A glutamine on one strand of the large ribosomal subunit protein bL21, from Deinococcus geothermalis, offered hydrogen bonds right beside a patch of isoleucine and leucine side chains. This mixed surface was the target of a nanobody. All structures and binding effects described here were predicted by computer, and none was measured in a laboratory.

Target sequence: MFAIIQSGGKQYRVQEGDVVRVETLKGEAGDKLELKPILVGGNDTLLGDEAARFTVNAEIVEHGLGKKIYIRKYKSGIQYRRRNGHRQPYTAIRITSIA

Starting nanobody: EVQLVESGGGLVQAGDSLRLSCTASGRTDSIDTMAWFRQAPGKEREFVSVILIDFRIGDYADSVRGRFSISADSAKNTVYLQMNSLKPEDTAVYYCAVISGDLLLSMKKAEAVAHWGQGTQVTVSS

Co-folded model of the target and the binder:
Amino acid sequence: MFAIIQSGGKQYRVQEGDVVRVETLKGEAGDKLELKPILVGGNDTLLGDEAARFTVNAEIVEHGLGKKIYIRKYKSGIQYRRRNGHRQPYTAIRITSIA
Amino acid sequence: EVQLVESGGGLVQAGDSLRLSCTASGRTDSIDTMAWFRQAPGKEREFVSVILIDFRIGDYADSVRGRFSISADSAKNTVYLQMNSLKPEDTAVYYCAVISGDLLLSMKKAEAVAHWGQGTQVTVSS
């Protein structure tokens, strides 16, 4: 059984036991979350309000910074690289159950 | 702004197949869920099929399950509806739709649609 959840404007495929890096959420490590899936999959597939009968339970594992990226600025048809890299913040959550 | 262009409609006989296409253009980077709705004369628009584009997983109205198949080509920003074993009751204007990211739990309802295409006519003669 898997689910698809939406968090921070992005969709994530999850299974029980997964650790997923999502857009930052408020809270501390150990905080429990209840998420509504938009899709639940397995032998049958449920989408939308049919999937909403399920709950995806999760727990915040940590907040962190992702892989470093370099931001480019575009000026007057000339590209140039400015500044050191930028790391995208994330919240890691552990999927504890889908039920 | 988002623009949706449907194609592939036409007049066919019962039992025939058609393939509809819908190409999204404009600000497409936030489009993750697309659907097909249809409207027969004198009726309200009804849900036909939906797809989560990045996962290529979709669902169908019961009336078309087993006959219609939805798919996506994310590289082309295009969603397809393969319609097999067409029946006269499938006659309708078919609309491509982008589902609002804020209303995904209602993705099978017209109220969740953020952008509609102009529609393509499908007519199935007996």

Numbering runs sequentially along each chain, without an antibody scheme. Every edit was to the nanobody, and each variant was compared with the reference, the best design so far.

The first variant combined L104Y and M107I in CDR3, where Leu104 lay against target Gln6 and Ile38, and Met107 against target Leu47 and Gly48. Predicted binding was greatly reduced. No reliable placement emerged, so neither edit could be singled out.

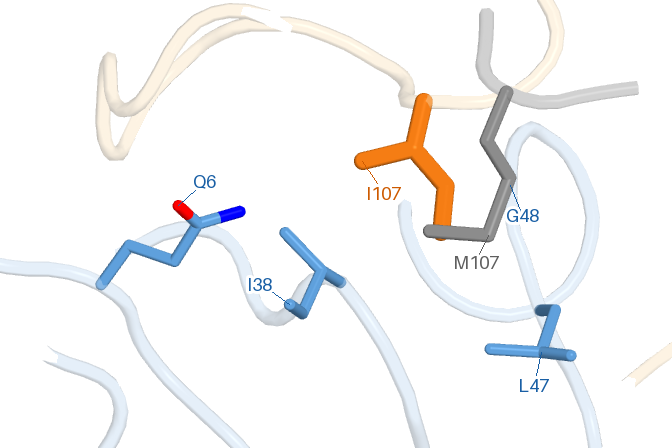
M107I near target Leu47 and Gly48, with the old side chain gray, the new one orange and target residues blue. In every panel, a dashed line is a polar contact in that particular model; the text follows the consensus of the predictions, so the two can differ.

Next came L52I, I57Y and D59T in CDR2, with G101S in CDR3. Leu52 touched target Ile4, Ile38 and Leu39; Ile57 touched target Phe2 and Leu39; Asp59 met target Leu47; and Gly101 made a backbone hydrogen bond to target Gln6. This variant was predicted to bind worse. Its position was uncertain, leaving the cause open.

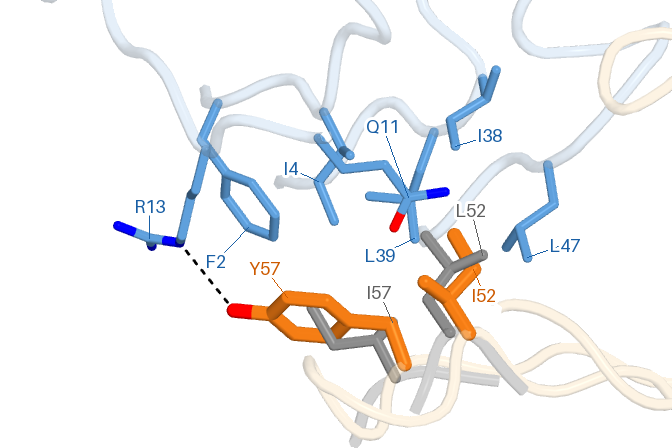
I57Y and L52I near target Phe2, Ile4 and Leu39.

G101L, D102K, S106D and A110V all fell in CDR3, and only Gly101, bonded to target Gln6, had a steady contact. Predicted binding was reduced. Without a dependable model, one can only suspect that the loop's shape was disturbed.

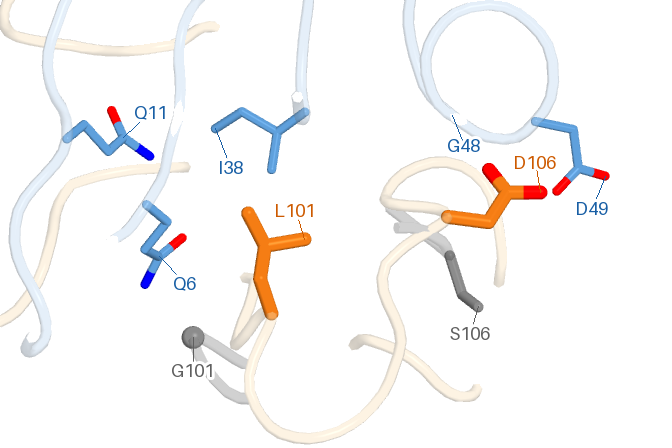
G101L and S106D near target Gln6 and Asp49.

L52F was paired with L105E. Leu52 sat on the hydrophobic patch, while Leu105 touched target Ile38 and Ala52 and bonded backbone to backbone with target Asp49. The pair was predicted to bind far worse, and no trustworthy contacts were available to explain why.

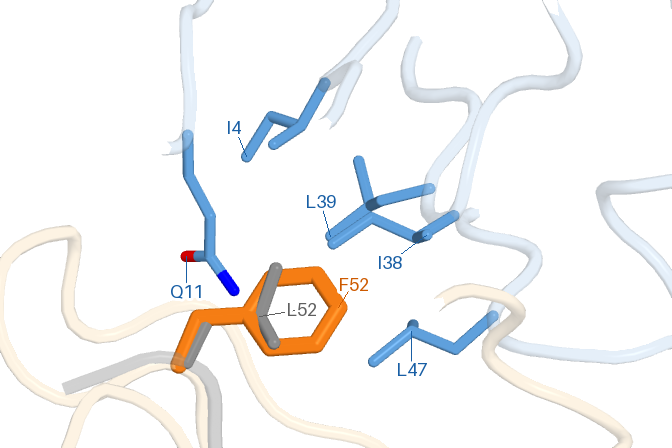
L52F, overlaid on the reference pose, near target Ile4, Ile38 and Leu39.

D32M replaced a CDR1 hydrogen-bond partner of target Gln11, while I57R, L105N and M107G replaced side chains touching target Leu39, Ile38 and Leu47, respectively. Predicted binding fell sharply. The complex was poorly defined, perhaps because so much nonpolar contact was removed at once.

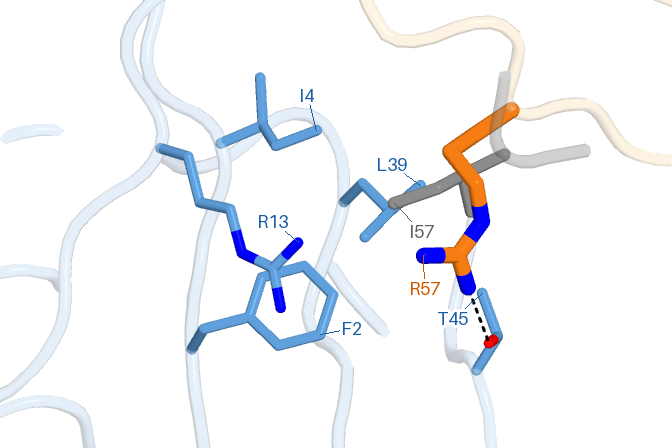
I57R near target Phe2, Ile4 and Leu39.

Another variant joined L52F, F55R, G101F and M107W. Phe55 in CDR2 had rested on target Ile4, Gln11, Tyr12 and Arg13, and the other three on the patch, target Gln6 and target Leu47. Predicted binding was much reduced. No clear arrangement resulted, though crowding or repulsion from target Arg13 may have contributed.

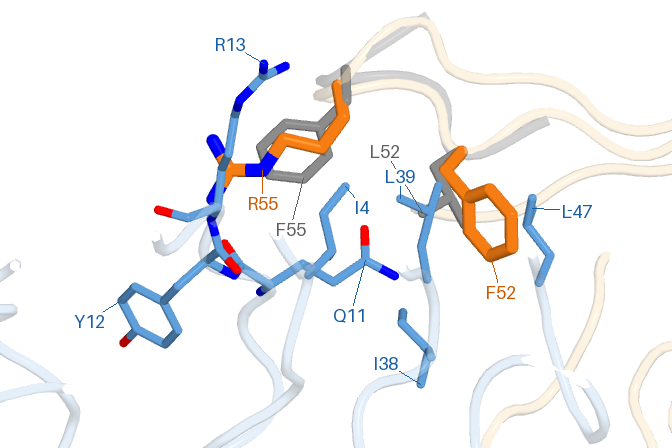
F55R and L52F, overlaid on the reference pose, near target Ile4 and Arg13.

L52F and F55V together enlarged one neighbor of target Ile4 and shrank another. The nanobody was predicted to bind far worse, with a placement too doubtful to reveal a reason.

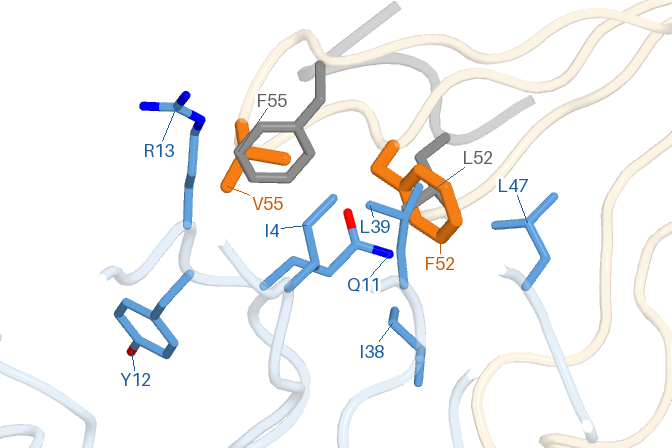
L52F and F55V near target Ile4, Gln11 and Leu39.

G101P and L104Y altered two CDR3 residues that touched target Gln6. Predicted binding was reduced, and the model offered no dependable contacts to interpret.

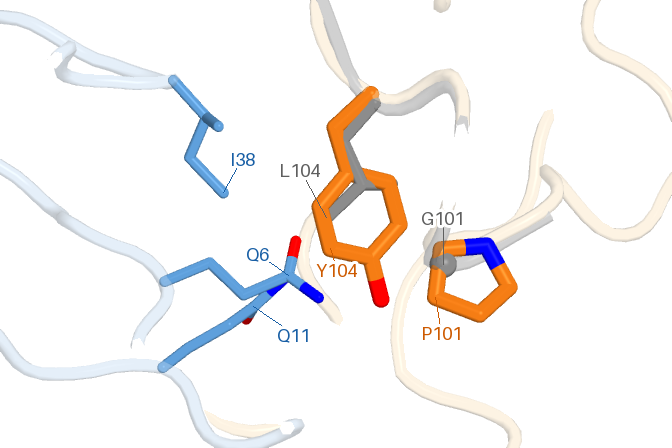
L104Y and G101P near target Gln6 and Ile38.

S30D and L103G changed residues without steady contacts, alongside D32K at the bond to target Gln11 and L105H beside target Ile38 and Ala52. A large drop in predicted binding followed. The pose was unresolved, and no single edit could be blamed.

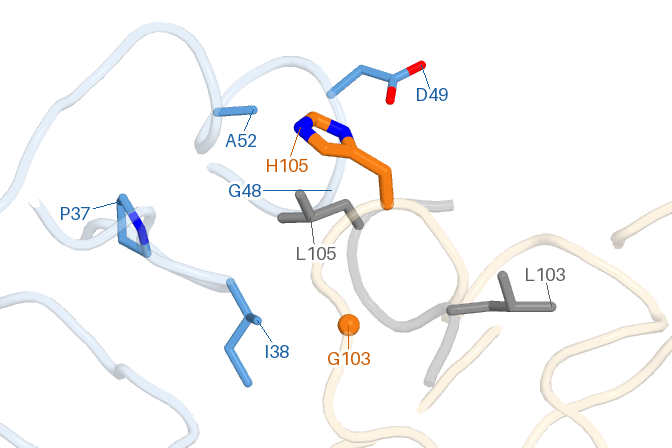
L105H and L103G near target Ile38, Asp49 and Ala52.

D32K and G101P were then tried as a pair, at the residues hydrogen-bonded to target Gln11 and Gln6. Predicted binding was improved, and this variant became the reference. Lys32 only grazed target Gln11, while Pro101 kept the backbone bond to target Gln6. Proline restricts backbone motion and may have steadied CDR3, but the contacts did not explain the gain, and neither edit was tested alone.

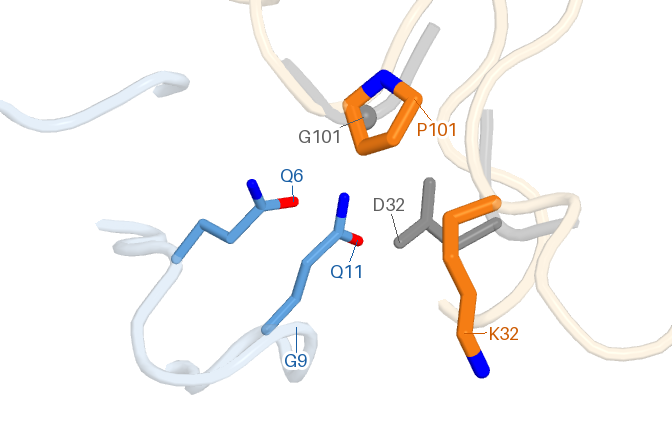
D32K and G101P near target Gln6 and Gln11.

F55W and D59Q followed. Phe55 now touched target Ile4, Gln11 and Arg13, and Asp59 lay on target Leu47, near the like charge of target Glu50. Predicted binding was essentially unchanged, so the reference stayed. Trp55 added a hydrogen bond to target Gln11, and Gln59 bonded to target Glu50 and the backbone of target Thr45. However, Leu52 lost target Ile4 and Leu104 lost target Gln6, which may have offset those gains.

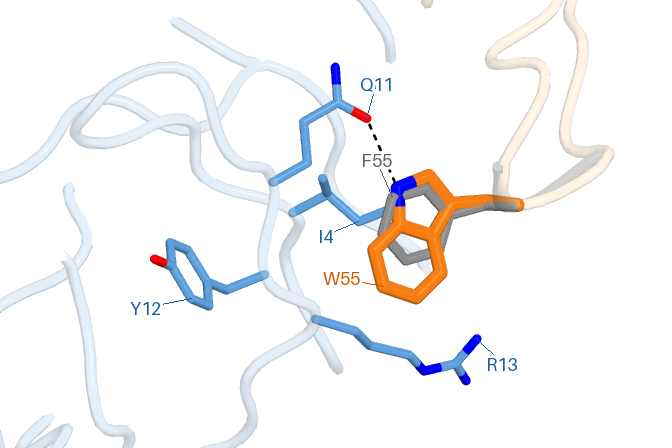
F55W near target Ile4, Gln11, Tyr12 and Arg13.

L52F and F55V, at the two neighbors of target Ile4, returned on the reference carrying Lys32 and Pro101. This time the pair was predicted to bind better, and it was carried forward. Phe52 extended the old leucine's reach to target Gln11 and Leu47, while Val55 touched target Ile4, Gln11 and Tyr12. Nanobody Phe47 and Val50 also met target Leu47, although Ile57 left target Phe2 and Leu39. The smaller valine may have made room for the ring, a trade that apparently depended on the earlier edits.

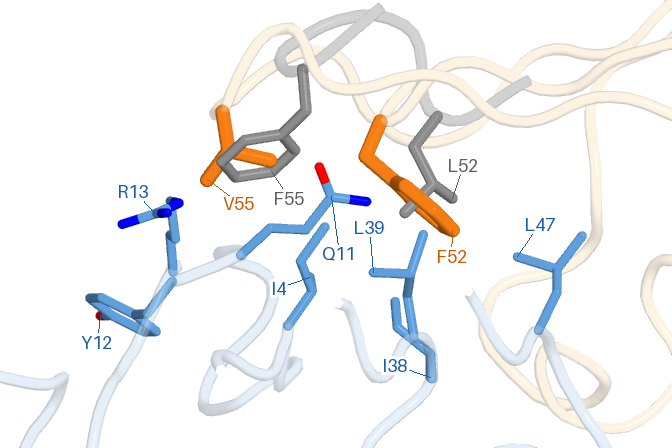
L52F and F55V near target Ile4, Gln11, Ile38 and Leu47.

D59T, L104Y, L105E and M107I came together. Asp59 touched target Thr45 and Leu47; Leu104, target Gln6 and Ile38; Leu105, target Gly48, Asp49 and Ala52; and Met107, target Leu47. Predicted binding was improved, giving a new reference. Tyr104 added a hydrogen bond to target Gln6, and Glu105 formed a salt bridge with target Lys36 while keeping the backbone bond to target Asp49. Thr59 and Ile107 preserved their predecessors' contacts. The new polar pairings plausibly helped, though none was isolated, and all four edits had appeared in losing combinations on the starting design.

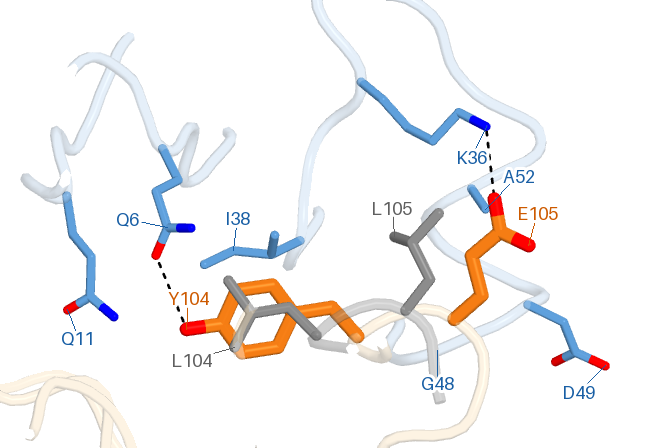
L105E and L104Y near target Gln6, Lys36 and Asp49.

V55I and I57Y enlarged two CDR2 side chains. Val55 touched target Ile4, Gln11, Tyr12 and Arg13, and Ile57 touched target Ile4 and Arg13. The variant was predicted to bind worse. Tyr57 additionally reached target Phe2 and Leu39, but Ile55 kept only target Ile4. Tyr104 gained a bond to target Gln11, while Lys32 and Ile53 lost their backbone bonds to it, suggesting that the added bulk had shifted the loops.

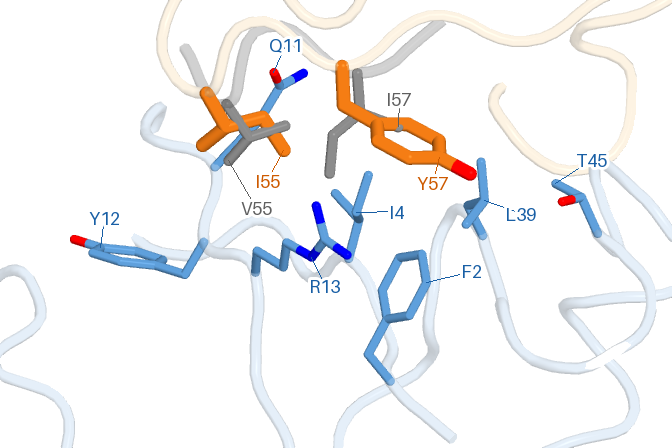
I57Y and V55I near target Phe2, Ile4, Gln11 and Arg13.

T33E changed a CDR1 hydrogen-bond partner of target Gln11, and F52I removed the ring spanning the hydrophobic patch. Predicted binding was greatly reduced. No credible pose remained; lost coverage of the patch or a poorly accommodated charge could have been responsible.

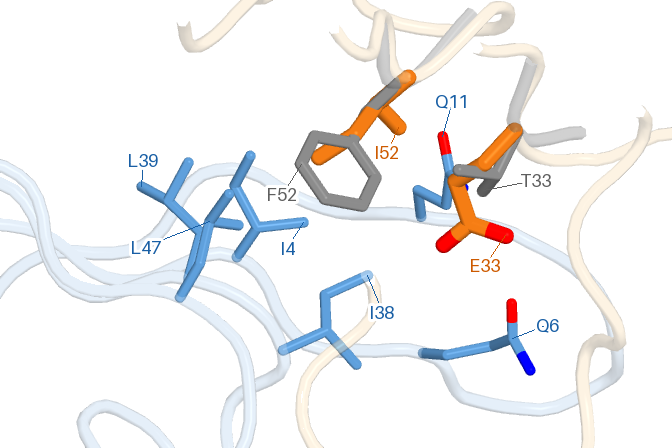
F52I and T33E, overlaid on the reference pose, near target Ile4, Gln11 and Ile38.

Y104N and I107N put asparagines where Tyr104 had met target Gln6 and Ile38 and Ile107 had met target Leu47. This nanobody was predicted to bind far worse. Its placement was unreliable, but small amides would probably cover those nonpolar side chains poorly.

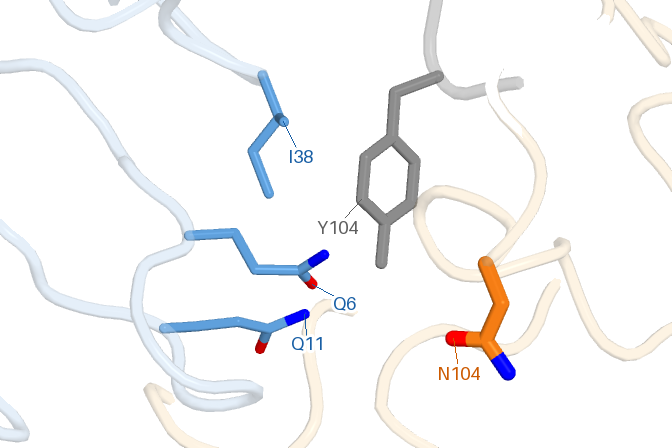
Y104N, overlaid on the reference pose, near target Gln6 and Ile38.

V55S and I107T introduced hydroxyls at the residues touching target Ile4 and Leu47, respectively. Predicted binding dropped steeply. The complex was again ill defined, possibly because both hydrophobic contacts were weakened.

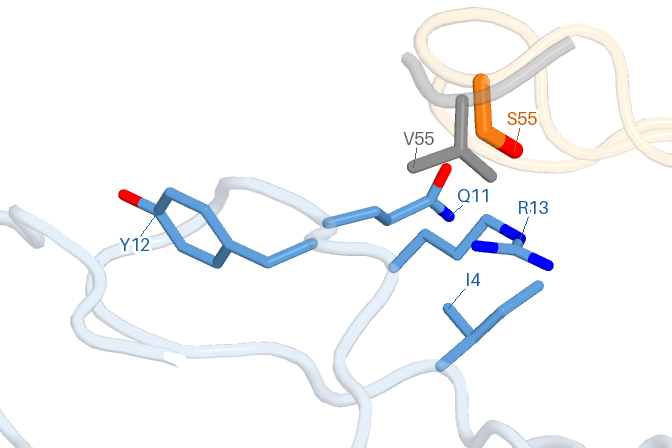
V55S, overlaid on the reference pose, near target Ile4, Gln11 and Tyr12.

The best design carried D32K, L52F, F55V, D59T, G101P, L104Y, L105E and M107I. It was predicted to bind far better than the start, with a confidently modelled interface.

Final nanobody: EVQLVESGGGLVQAGDSLRLSCTASGRTDSIKTMAWFRQAPGKEREFVSVIFIDVRIGTYADSVRGRFSISADSAKNTVYLQMNSLKPEDTAVYYCAVISPDLYESIKKAEAVAHWGQGTQVTVSS

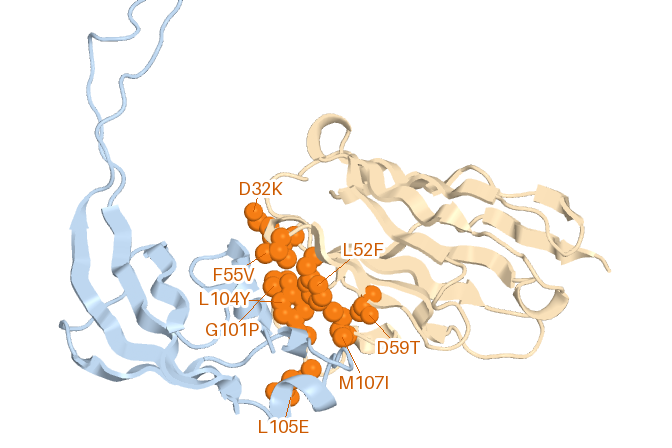
The final complex, with the target pale blue, the nanobody pale orange and side chains that differ from the start as orange spheres.

The predictions favored a hydrophobic center with polar partners around it. On the nanobody, that meant an aromatic ring at position 52 over target Ile4, Ile38, Leu39 and Leu47, compact nonpolar side chains at 55 and 57, and a nonpolar one at 107 against target Leu47. Target Gln11 was held by Thr33 and the backbones of residues 32, 53 and 54. In CDR3, the favored combination had proline at 101, tyrosine at 104 for target Gln6, glutamate at 105 for target Lys36, and Lys108 paired with target Glu50.

The predictions disfavored combinations that put small polar side chains at 55, 104 or 107, removed the ring at 52 while charging 33, or enlarged 55 and 57 together. Because edits always came in groups, these preferences belong to combinations, and a set disfavored on one reference could be favored on another.